Researcher: The target is the DUF6950 domain-containing protein from Paracoccaceae.

Target sequence: MTPLYVELNRWRRLTYRWGEADCVTLCADWCARCGWPDPAADLRLTYESMSECQRVTRFFSDPLAVVAPRMAAAGLALTAQPVAGDVGIVLQIAPGVTRPHAALCLGETWAVKETSGAVTAFRPQKVLAAWGVGYAHP

Starting minibinder: EEEEELDNLSLEELFKALSNPEWAAKRYGVDLEKAKKLMKSESKAEMILKLMEAYEKGEFMKALKKLLQ

Predicted starting complex, target first:
Amino acid sequence: MTPLYVELNRWRRLTYRWGEADCVTLCADWCARCGWPDPAADLRLTYESMSECQRVTRFFSDPLAVVAPRMAAAGLALTAQPVAGDVGIVLQIAPGVTRPHAALCLGETWAVKETSGAVTAFRPQKVLAAWGVGYAHP
Amino acid sequence: EEEEELDNLSLEELFKALSNPEWAAKRYGVDLEKAKKLMKSESKAEMILKLMEAYEKGEFMKALKKLLQ
Repeated sequence: MTPLYVELNRWRRLTYRWGEADCVTLCADWCARCGWPDPAADLRLTYESMSECQRVTRFFSDPLAVVAPRMAAAGLALTAQPVAGDVGIVLQIAPGVTRPHAALCLGETWAVKETSGAVTAFRPQKVLAAWGVGYAHP
Repeated sequence: EEEEELDNLSLEELFKALSNPEWAAKRYGVDLEKAKKLMKSESKAEMILKLMEAYEKGEFMKALKKLLQ
């Protein structure tokens, strides 16, 4: 079982919790598990709901302004060619629904932790940005 | 009763309303041009916040109408 699949199984066992185990903090957990400084260190436990997430971070109106500076401060570099293990921001995981998600690249598909608690993998309509995590293939 | 039904939107419907002014105007009976104007970037963050706060309280339509005044 690859480390990437171990991480997805860990996500599946977690209850969705804003500020503790949401799509942003879980992607940051993966970056930390791969040896990077925690890009979400200053965000953890600062919000407890969807509306508080928007108030504190403005993620739903400008996800890049939240994520890009923190990824840069942690030393992760942008990539135009994301590979399995990379993290990023994707839009529109289903027709007619547009929202940003922090997501874990599995290759052609990306995984997100949904508010329901489900972990879904899909081919996104748009990847706003991706960062190279340097995950070594199993 | 009709307005209460409109306050019982799913999370998917919330994000559709936040991202699609044409859909929102048709679904909720609000002025399309005012909805489009509200989606402009300088007020979008506050609009999203207020609608999310209202959604969590079951007061989505009240907040939507207030924002479009």

All structures and binding effects here are computed estimates, untested by experiment.

Rank a binder with leucine 11 to alanine, alanine 45 to valine, leucine 49 to glutamine and glutamate 56 to arginine against the start: which binds more strongly?

Modeller: The start, by a wide predicted margin, so it remains the incumbent. Its Glu56 hydrogen-bonds to the backbone of target Met50 and Ser51, an acceptor role arginine would fill poorly. The candidate has no reliable pose, though, and any of its mutations could contribute.

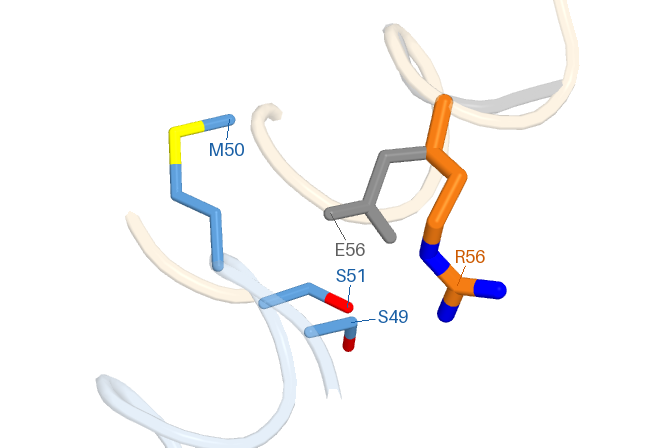
Glutamate 56 to arginine, overlaid on the earlier pose, with the old side chain gray, the new one orange and target Ser49, Met50 and Ser51 blue. Only one of the repeated predictions is pictured each time, with dashes for its possible hydrogen bonds; the discussion ignores those that don't recur across predictions.

Researcher: Is binding impaired by leucine 49 to valine and glutamate 56 to lysine?

Modeller: Yes, severely, in the prediction, and no dependable pose emerges. Binder Leu49 lies against target Ser51, Gln54 and Arg55, which the shorter valine may struggle to reach. Lysine also removes the hydrogen-bonding carboxylate at binder position 56.

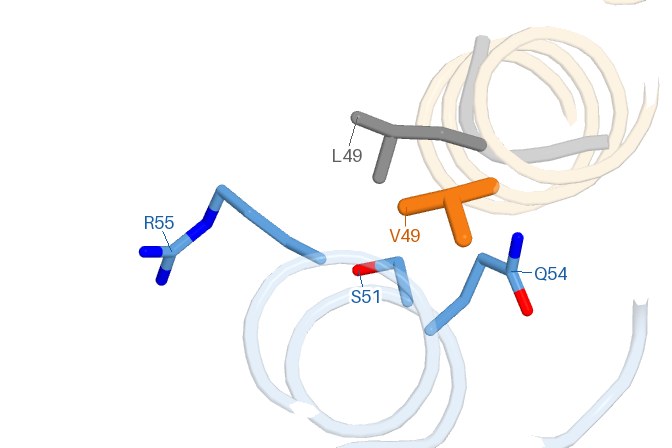
Leucine 49 to valine, overlaid on the earlier pose beside target Ser51, Gln54 and Arg55.

Researcher: Would glutamate 12 to phenylalanine, phenylalanine 15 to arginine, methionine 52 to valine and glutamate 56 to glycine be a step backward?

Modeller: Yes, predicted binding worsens sharply. Binder Phe15 and Met52 both rest against target Met50 and Phe60. A charge and a shorter side chain probably suit that hydrophobic patch badly, although this candidate cannot be placed with confidence.

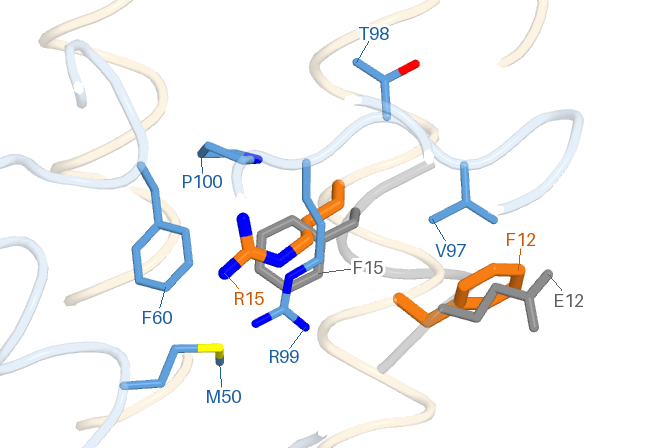
Phenylalanine 15 to arginine and glutamate 12 to phenylalanine, overlaid on the earlier pose near target Met50, Phe60, Val97 and Arg99.

Researcher: Does a candidate with glutamate 12 to histidine, phenylalanine 15 to glutamine, serine 19 to tyrosine and leucine 49 to threonine outperform the incumbent?

Modeller: No, it is predicted to underperform badly, with an uncertain pose. Keeping binder Glu56 is apparently insufficient. Losing the Phe15 ring from against target Met50, Phe60 and Arg99 is one plausible cause.

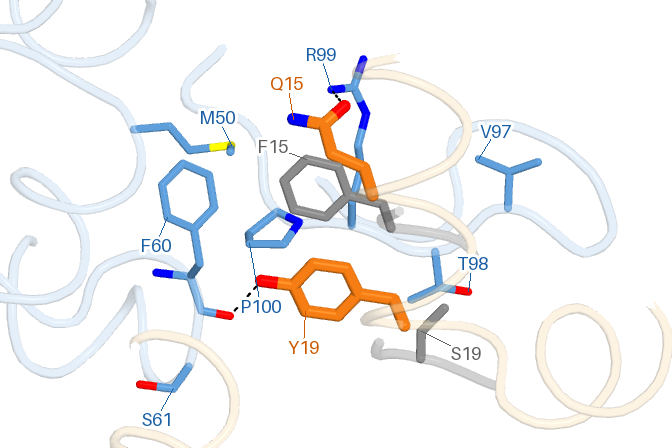
Serine 19 to tyrosine and phenylalanine 15 to glutamine, with target Met50, Phe60, Thr98 and Arg99.

Researcher: Which binds more strongly, the incumbent or a candidate with leucine 49 to arginine and glutamate 56 to alanine?

Modeller: The incumbent is predicted to be far stronger. Alanine cannot reproduce the glutamate's hydrogen bonds, and binder Arg49 would bring positive charge near target Arg55. Without a trustworthy pose, both explanations are inferences.

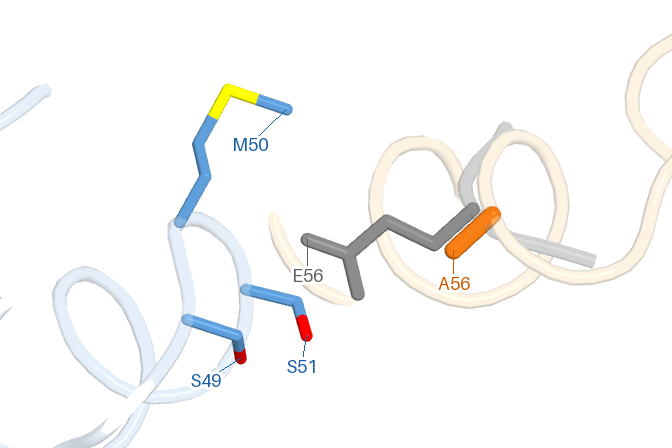
Glutamate 56 to alanine, overlaid on the earlier pose beside target Ser49, Met50 and Ser51.

Researcher: Does binding suffer with leucine 11 to serine, glutamate 12 to tryptophan, lysine 16 to leucine and methionine 52 to aspartate?

Modeller: Yes, computed binding drops steeply, and the placement is unresolved. Binder Met52 nestles among target Met50, Ser51, Gln54 and Phe60, where burying aspartate's charge is probably costly. Serine may also forfeit binder Leu11's packing against target Met50 and Thr115.

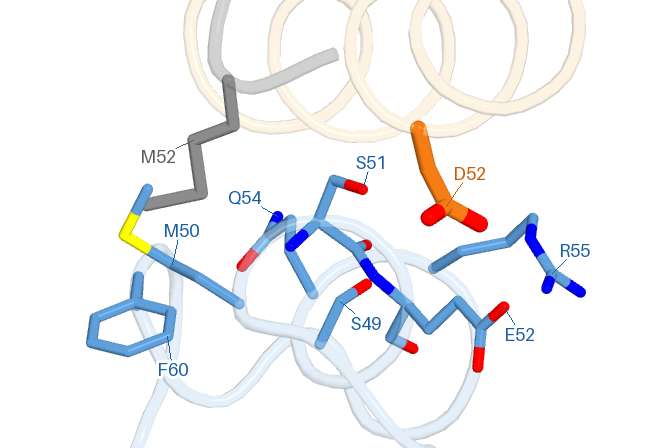
Methionine 52 to aspartate, overlaid on the earlier pose among target Met50, Ser51, Gln54 and Phe60.

Researcher: Would methionine 52 to valine with glutamate 56 to threonine set the binder back?

Modeller: Yes, modelled binding worsens greatly, and the binder shifts. Its Val52 meets target Phe60 and Ser61, while its Thr56 hydrogen-bonds to target Gln54. Both positions let go of target Met50 and Ser51, and the new contacts apparently fail to compensate.

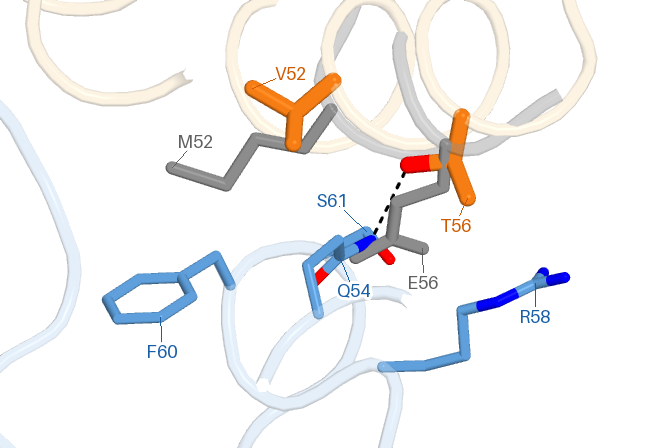
Methionine 52 to valine and glutamate 56 to threonine, with the old binder overlaid on the new pose near target Gln54, Arg58, Phe60 and Ser61.

Researcher: Do phenylalanine 15 to alanine, serine 19 to asparagine, arginine 27 to lysine and leucine 67 to alanine together beat the incumbent?

Modeller: No, predicted binding falls far short, with no convincing pose. Alanine probably leaves a gap beside target Met50 and Phe60. Binder positions 27 and 67 have no lasting target contact in the incumbent, though changing them could affect the fold.

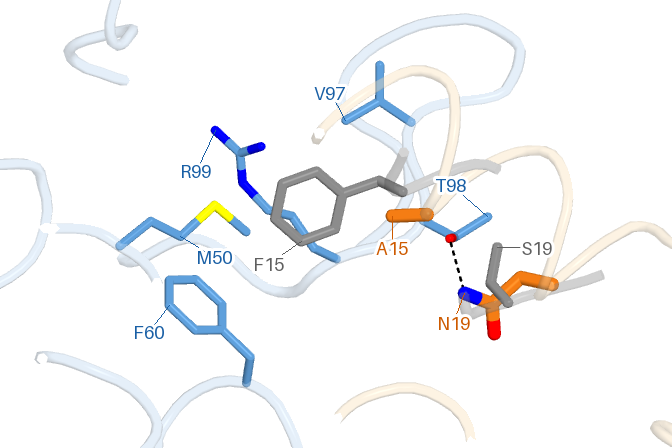
Phenylalanine 15 to alanine and serine 19 to asparagine, with target Met50, Phe60, Thr98 and Arg99.

Researcher: Rank phenylalanine 15 to tryptophan, lysine 16 to threonine, serine 19 to glutamine and methionine 52 to leucine, taken together, against the incumbent.

Modeller: The incumbent is expected to bind much more strongly. Binder Trp15 keeps the ring's partners, and Trp15 and Thr16 add hydrogen bonds to target Thr98 and Gly96. However, binder Leu52 loses target Phe60, and binder Leu14 loses target Met50. Hydrophobic fit may matter more here than extra hydrogen bonds.

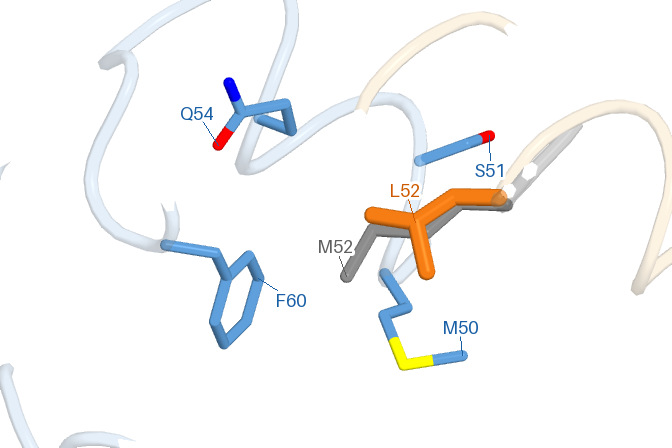
Methionine 52 to leucine, with target Met50, Ser51, Gln54 and Phe60.

Researcher: Is binding impaired by glutamate 1 to glutamine, leucine 11 to glutamate, serine 19 to glutamate and leucine 49 to glutamate?

Modeller: Not at all; predicted binding is enhanced, and this candidate becomes the incumbent. Where the leucines only packed, binder Glu11 forms a salt bridge with target Arg99 and a hydrogen bond to Thr115, while binder Glu49 pairs with target Arg55 and still lies against Gln54. Binder Glu19 only grazes target Thr98, and Gln1 makes no stable contact. Matching the arginines' charge is the likely benefit, but no mutation is isolated.

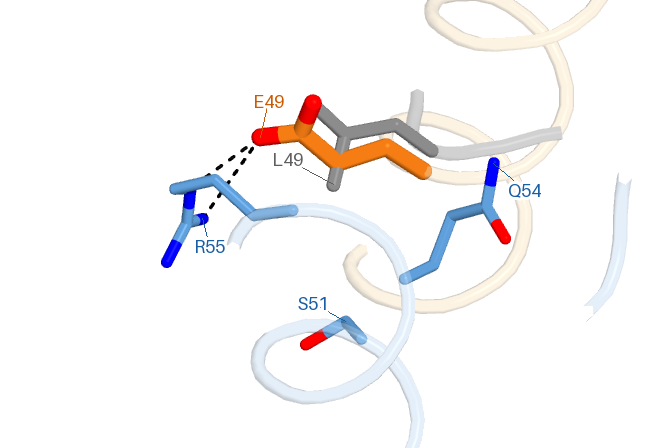
Leucine 49 to glutamate, with target Ser51, Gln54 and Arg55.

Researcher: Would leucine 18 to isoleucine, glutamate 19 to serine, methionine 39 to tyrosine and tyrosine 55 to methionine be a step backward?

Modeller: Yes, a large one in the prediction. Binder Ser19 gains hydrogen bonds to the backbone of target Gly96 and Thr98, but binder Met55 only brushes target Met50, where tyrosine packed. The pose moves, and binder Ala45 loses its backbone hydrogen bond to target Gln54. Positions 18 and 39, off the interface, might contribute by altering the binder's own packing.

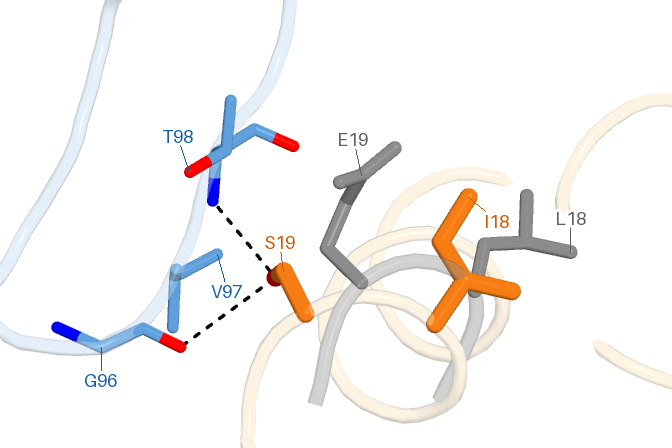
Glutamate 19 to serine and leucine 18 to isoleucine, with target Gly96, Val97 and Thr98.

Researcher: Does the candidate with leucine 9 to proline and lysine 44 to arginine outperform the incumbent?

Modeller: Yes, it is predicted to bind better, and both mutations carry forward. The contacts don't explain why: neither old residue steadily touches the target, nor does binder Pro9, and Arg44 only skims target Ser61. Proline might stiffen its binder loop, but that is conjecture.

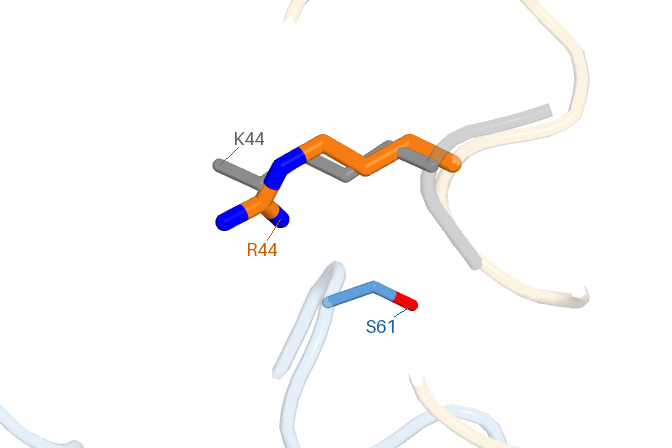
Lysine 44 to arginine, with target Ser61.

Researcher: How does a candidate with glutamate 19 to glutamine, isoleucine 48 to asparagine, methionine 52 to tyrosine and glutamate 56 to histidine rank against this incumbent?

Modeller: The incumbent's computed binding is far stronger. The candidate has no credible pose, but tyrosine may crowd the space around target Met50 and Phe60, and histidine may mimic the carboxylate poorly. Asparagine could also weaken binder Ile48's packing against target Gln54 and Ser61.

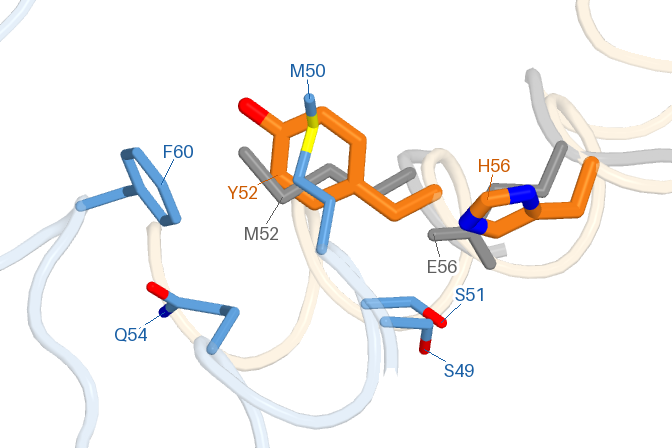
Methionine 52 to tyrosine and glutamate 56 to histidine, overlaid on the earlier pose near target Met50, Ser51, Gln54 and Phe60.

Researcher: Do glutamate 11 to asparagine and lysine 16 to leucine impair binding?

Modeller: Yes, heavily, according to the prediction. Shorter and neutral, binder Asn11 loses the salt bridge to target Arg99 and the hydrogen bond to Thr115. Binder Leu16 settles against target Val97, which lysine hardly reached, so the loss more plausibly comes from position 11.

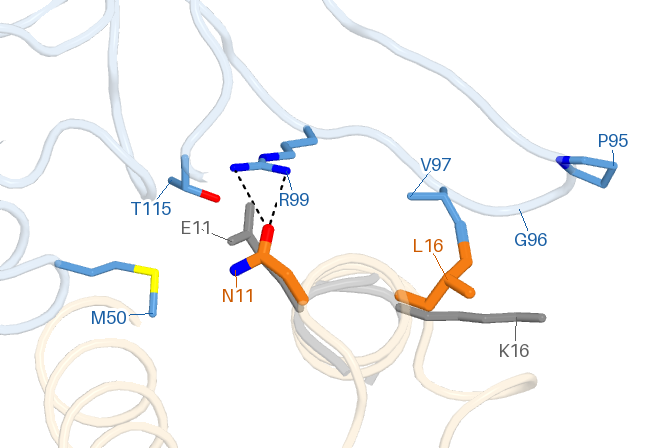
Glutamate 11 to asparagine and lysine 16 to leucine, with target Val97, Arg99 and Thr115.

Researcher: Would the binder lose ground with leucine 14 to isoleucine and glutamate 56 to tyrosine?

Modeller: Yes, expected binding is much weaker, and the pose is indeterminate. A bulky ring probably cannot replace the carboxylate at the backbone of target Met50 and Ser51. Binder Leu14 also touches that methionine, so isoleucine's different branching may contribute.

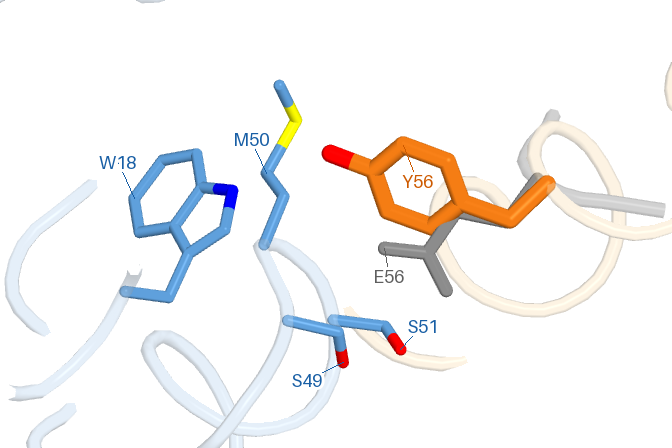
Glutamate 56 to tyrosine, overlaid on the earlier pose near target Trp18, Ser49, Met50 and Ser51.

Researcher: Does combining glutamate 19 to phenylalanine, glutamate 49 to leucine, tyrosine 55 to histidine and glutamate 56 to lysine outperform the incumbent?

Modeller: No, it underperforms by a large predicted margin. Binder Phe19 extends its packing from target Thr98 to Phe60, Arg99 and Pro100. But the salt bridges to target Arg55 and Arg99 disappear, and binder Lys56 bonds to target Ser51 without holding the backbone. Those polar losses seem to outweigh the added packing.

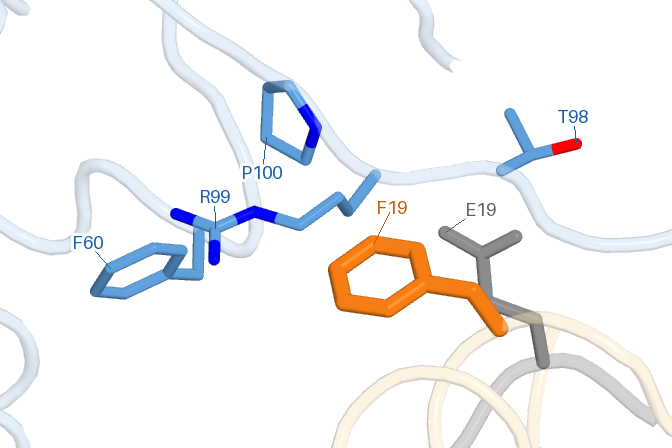
Glutamate 19 to phenylalanine, with target Phe60, Thr98, Arg99 and Pro100.

Researcher: Rank glutamate 12 to leucine plus phenylalanine 15 to tryptophan against the incumbent: which is stronger?

Modeller: The incumbent, by far, as modelled. The contacts explain little: binder Leu12 still meets target Val97, and Trp15 still meets target Met50, Phe60 and Arg99. Target Met50 exchanges binder Glu11 for Tyr55 as a neighbour. Both Trp15 candidates fare badly, hinting that the ring is too large, though neither isolates it.

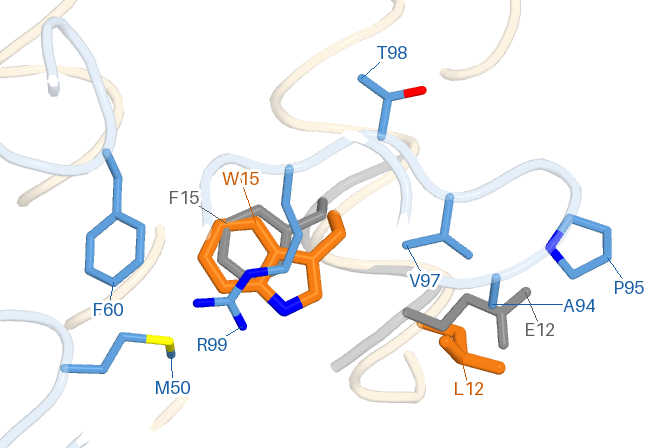
Phenylalanine 15 to tryptophan and glutamate 12 to leucine, with target Met50, Phe60, Val97 and Arg99.

Researcher: Is binding impaired by glutamate 12 to isoleucine and glutamate 19 to leucine?

Modeller: Yes, it is predicted to weaken, though less drastically. Binder Ile12 stays on target Val97, Leu19 trades target Thr98 for Arg99, and binder Arg44 gains a hydrogen bond to the backbone of target Ser61. These contacts offer no clear cause; removing negative charge near target Arg99 may play a part.

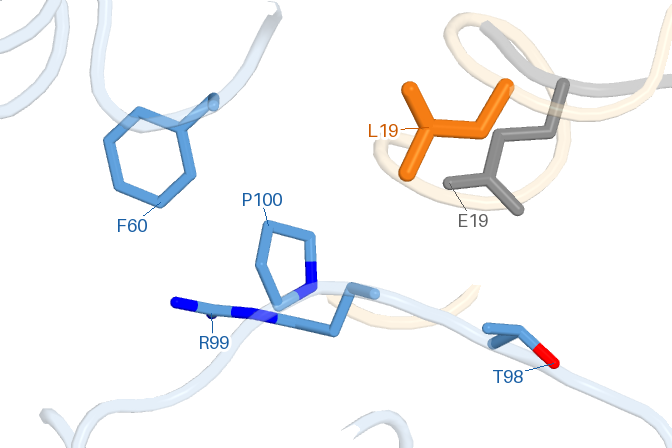
Glutamate 19 to leucine, with target Phe60, Thr98, Arg99 and Pro100.

Researcher: Which design comes out best overall?

Modeller: The incumbent, which is predicted to bind better than the start and has a confidently modelled interface. It carries glutamate 1 to glutamine, leucine 9 to proline, leucine 11 to glutamate, serine 19 to glutamate, lysine 44 to arginine and leucine 49 to glutamate.

Final sequence: QEEEELDNPSEEELFKALENPEWAAKRYGVDLEKAKKLMKSESRAEMIEKLMEAYEKGEFMKALKKLLQ

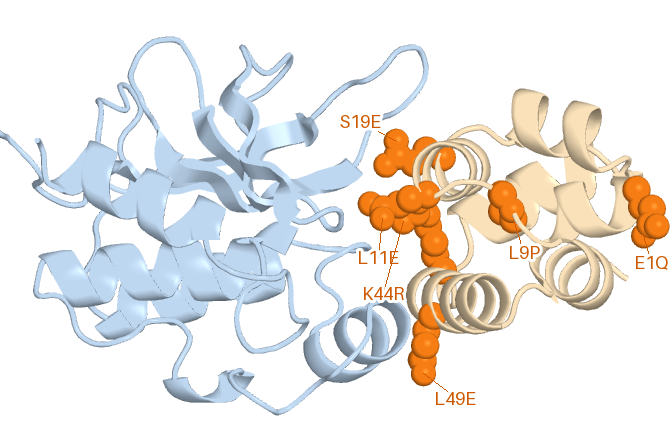
The whole final complex, with the target pale blue, the binder pale orange and side chains that differ from the start as orange spheres.

Researcher: What does this target want from a binder?

Modeller: The predictions favor two helices presenting a close-fitting hydrophobic centre flanked by acids, although each position's role is inferred from grouped mutations. Binder Leu14, Phe15 and Met52 cover target Met50, with the latter two also reaching Phe60. Binder Ala45 and Ile48 hold target Gln54 through a backbone hydrogen bond and packing, respectively.

Around that centre, they favor glutamate at binder position 56 for the backbone of target Met50 and Ser51, at 11 for target Arg99 and Thr115, and at 49 for target Arg55. They argue against replacing binder Glu56, changing the shape or polarity of Phe15 or Met52, making Glu12 and Glu19 hydrophobic, or giving up salt bridges for extra packing at the edge.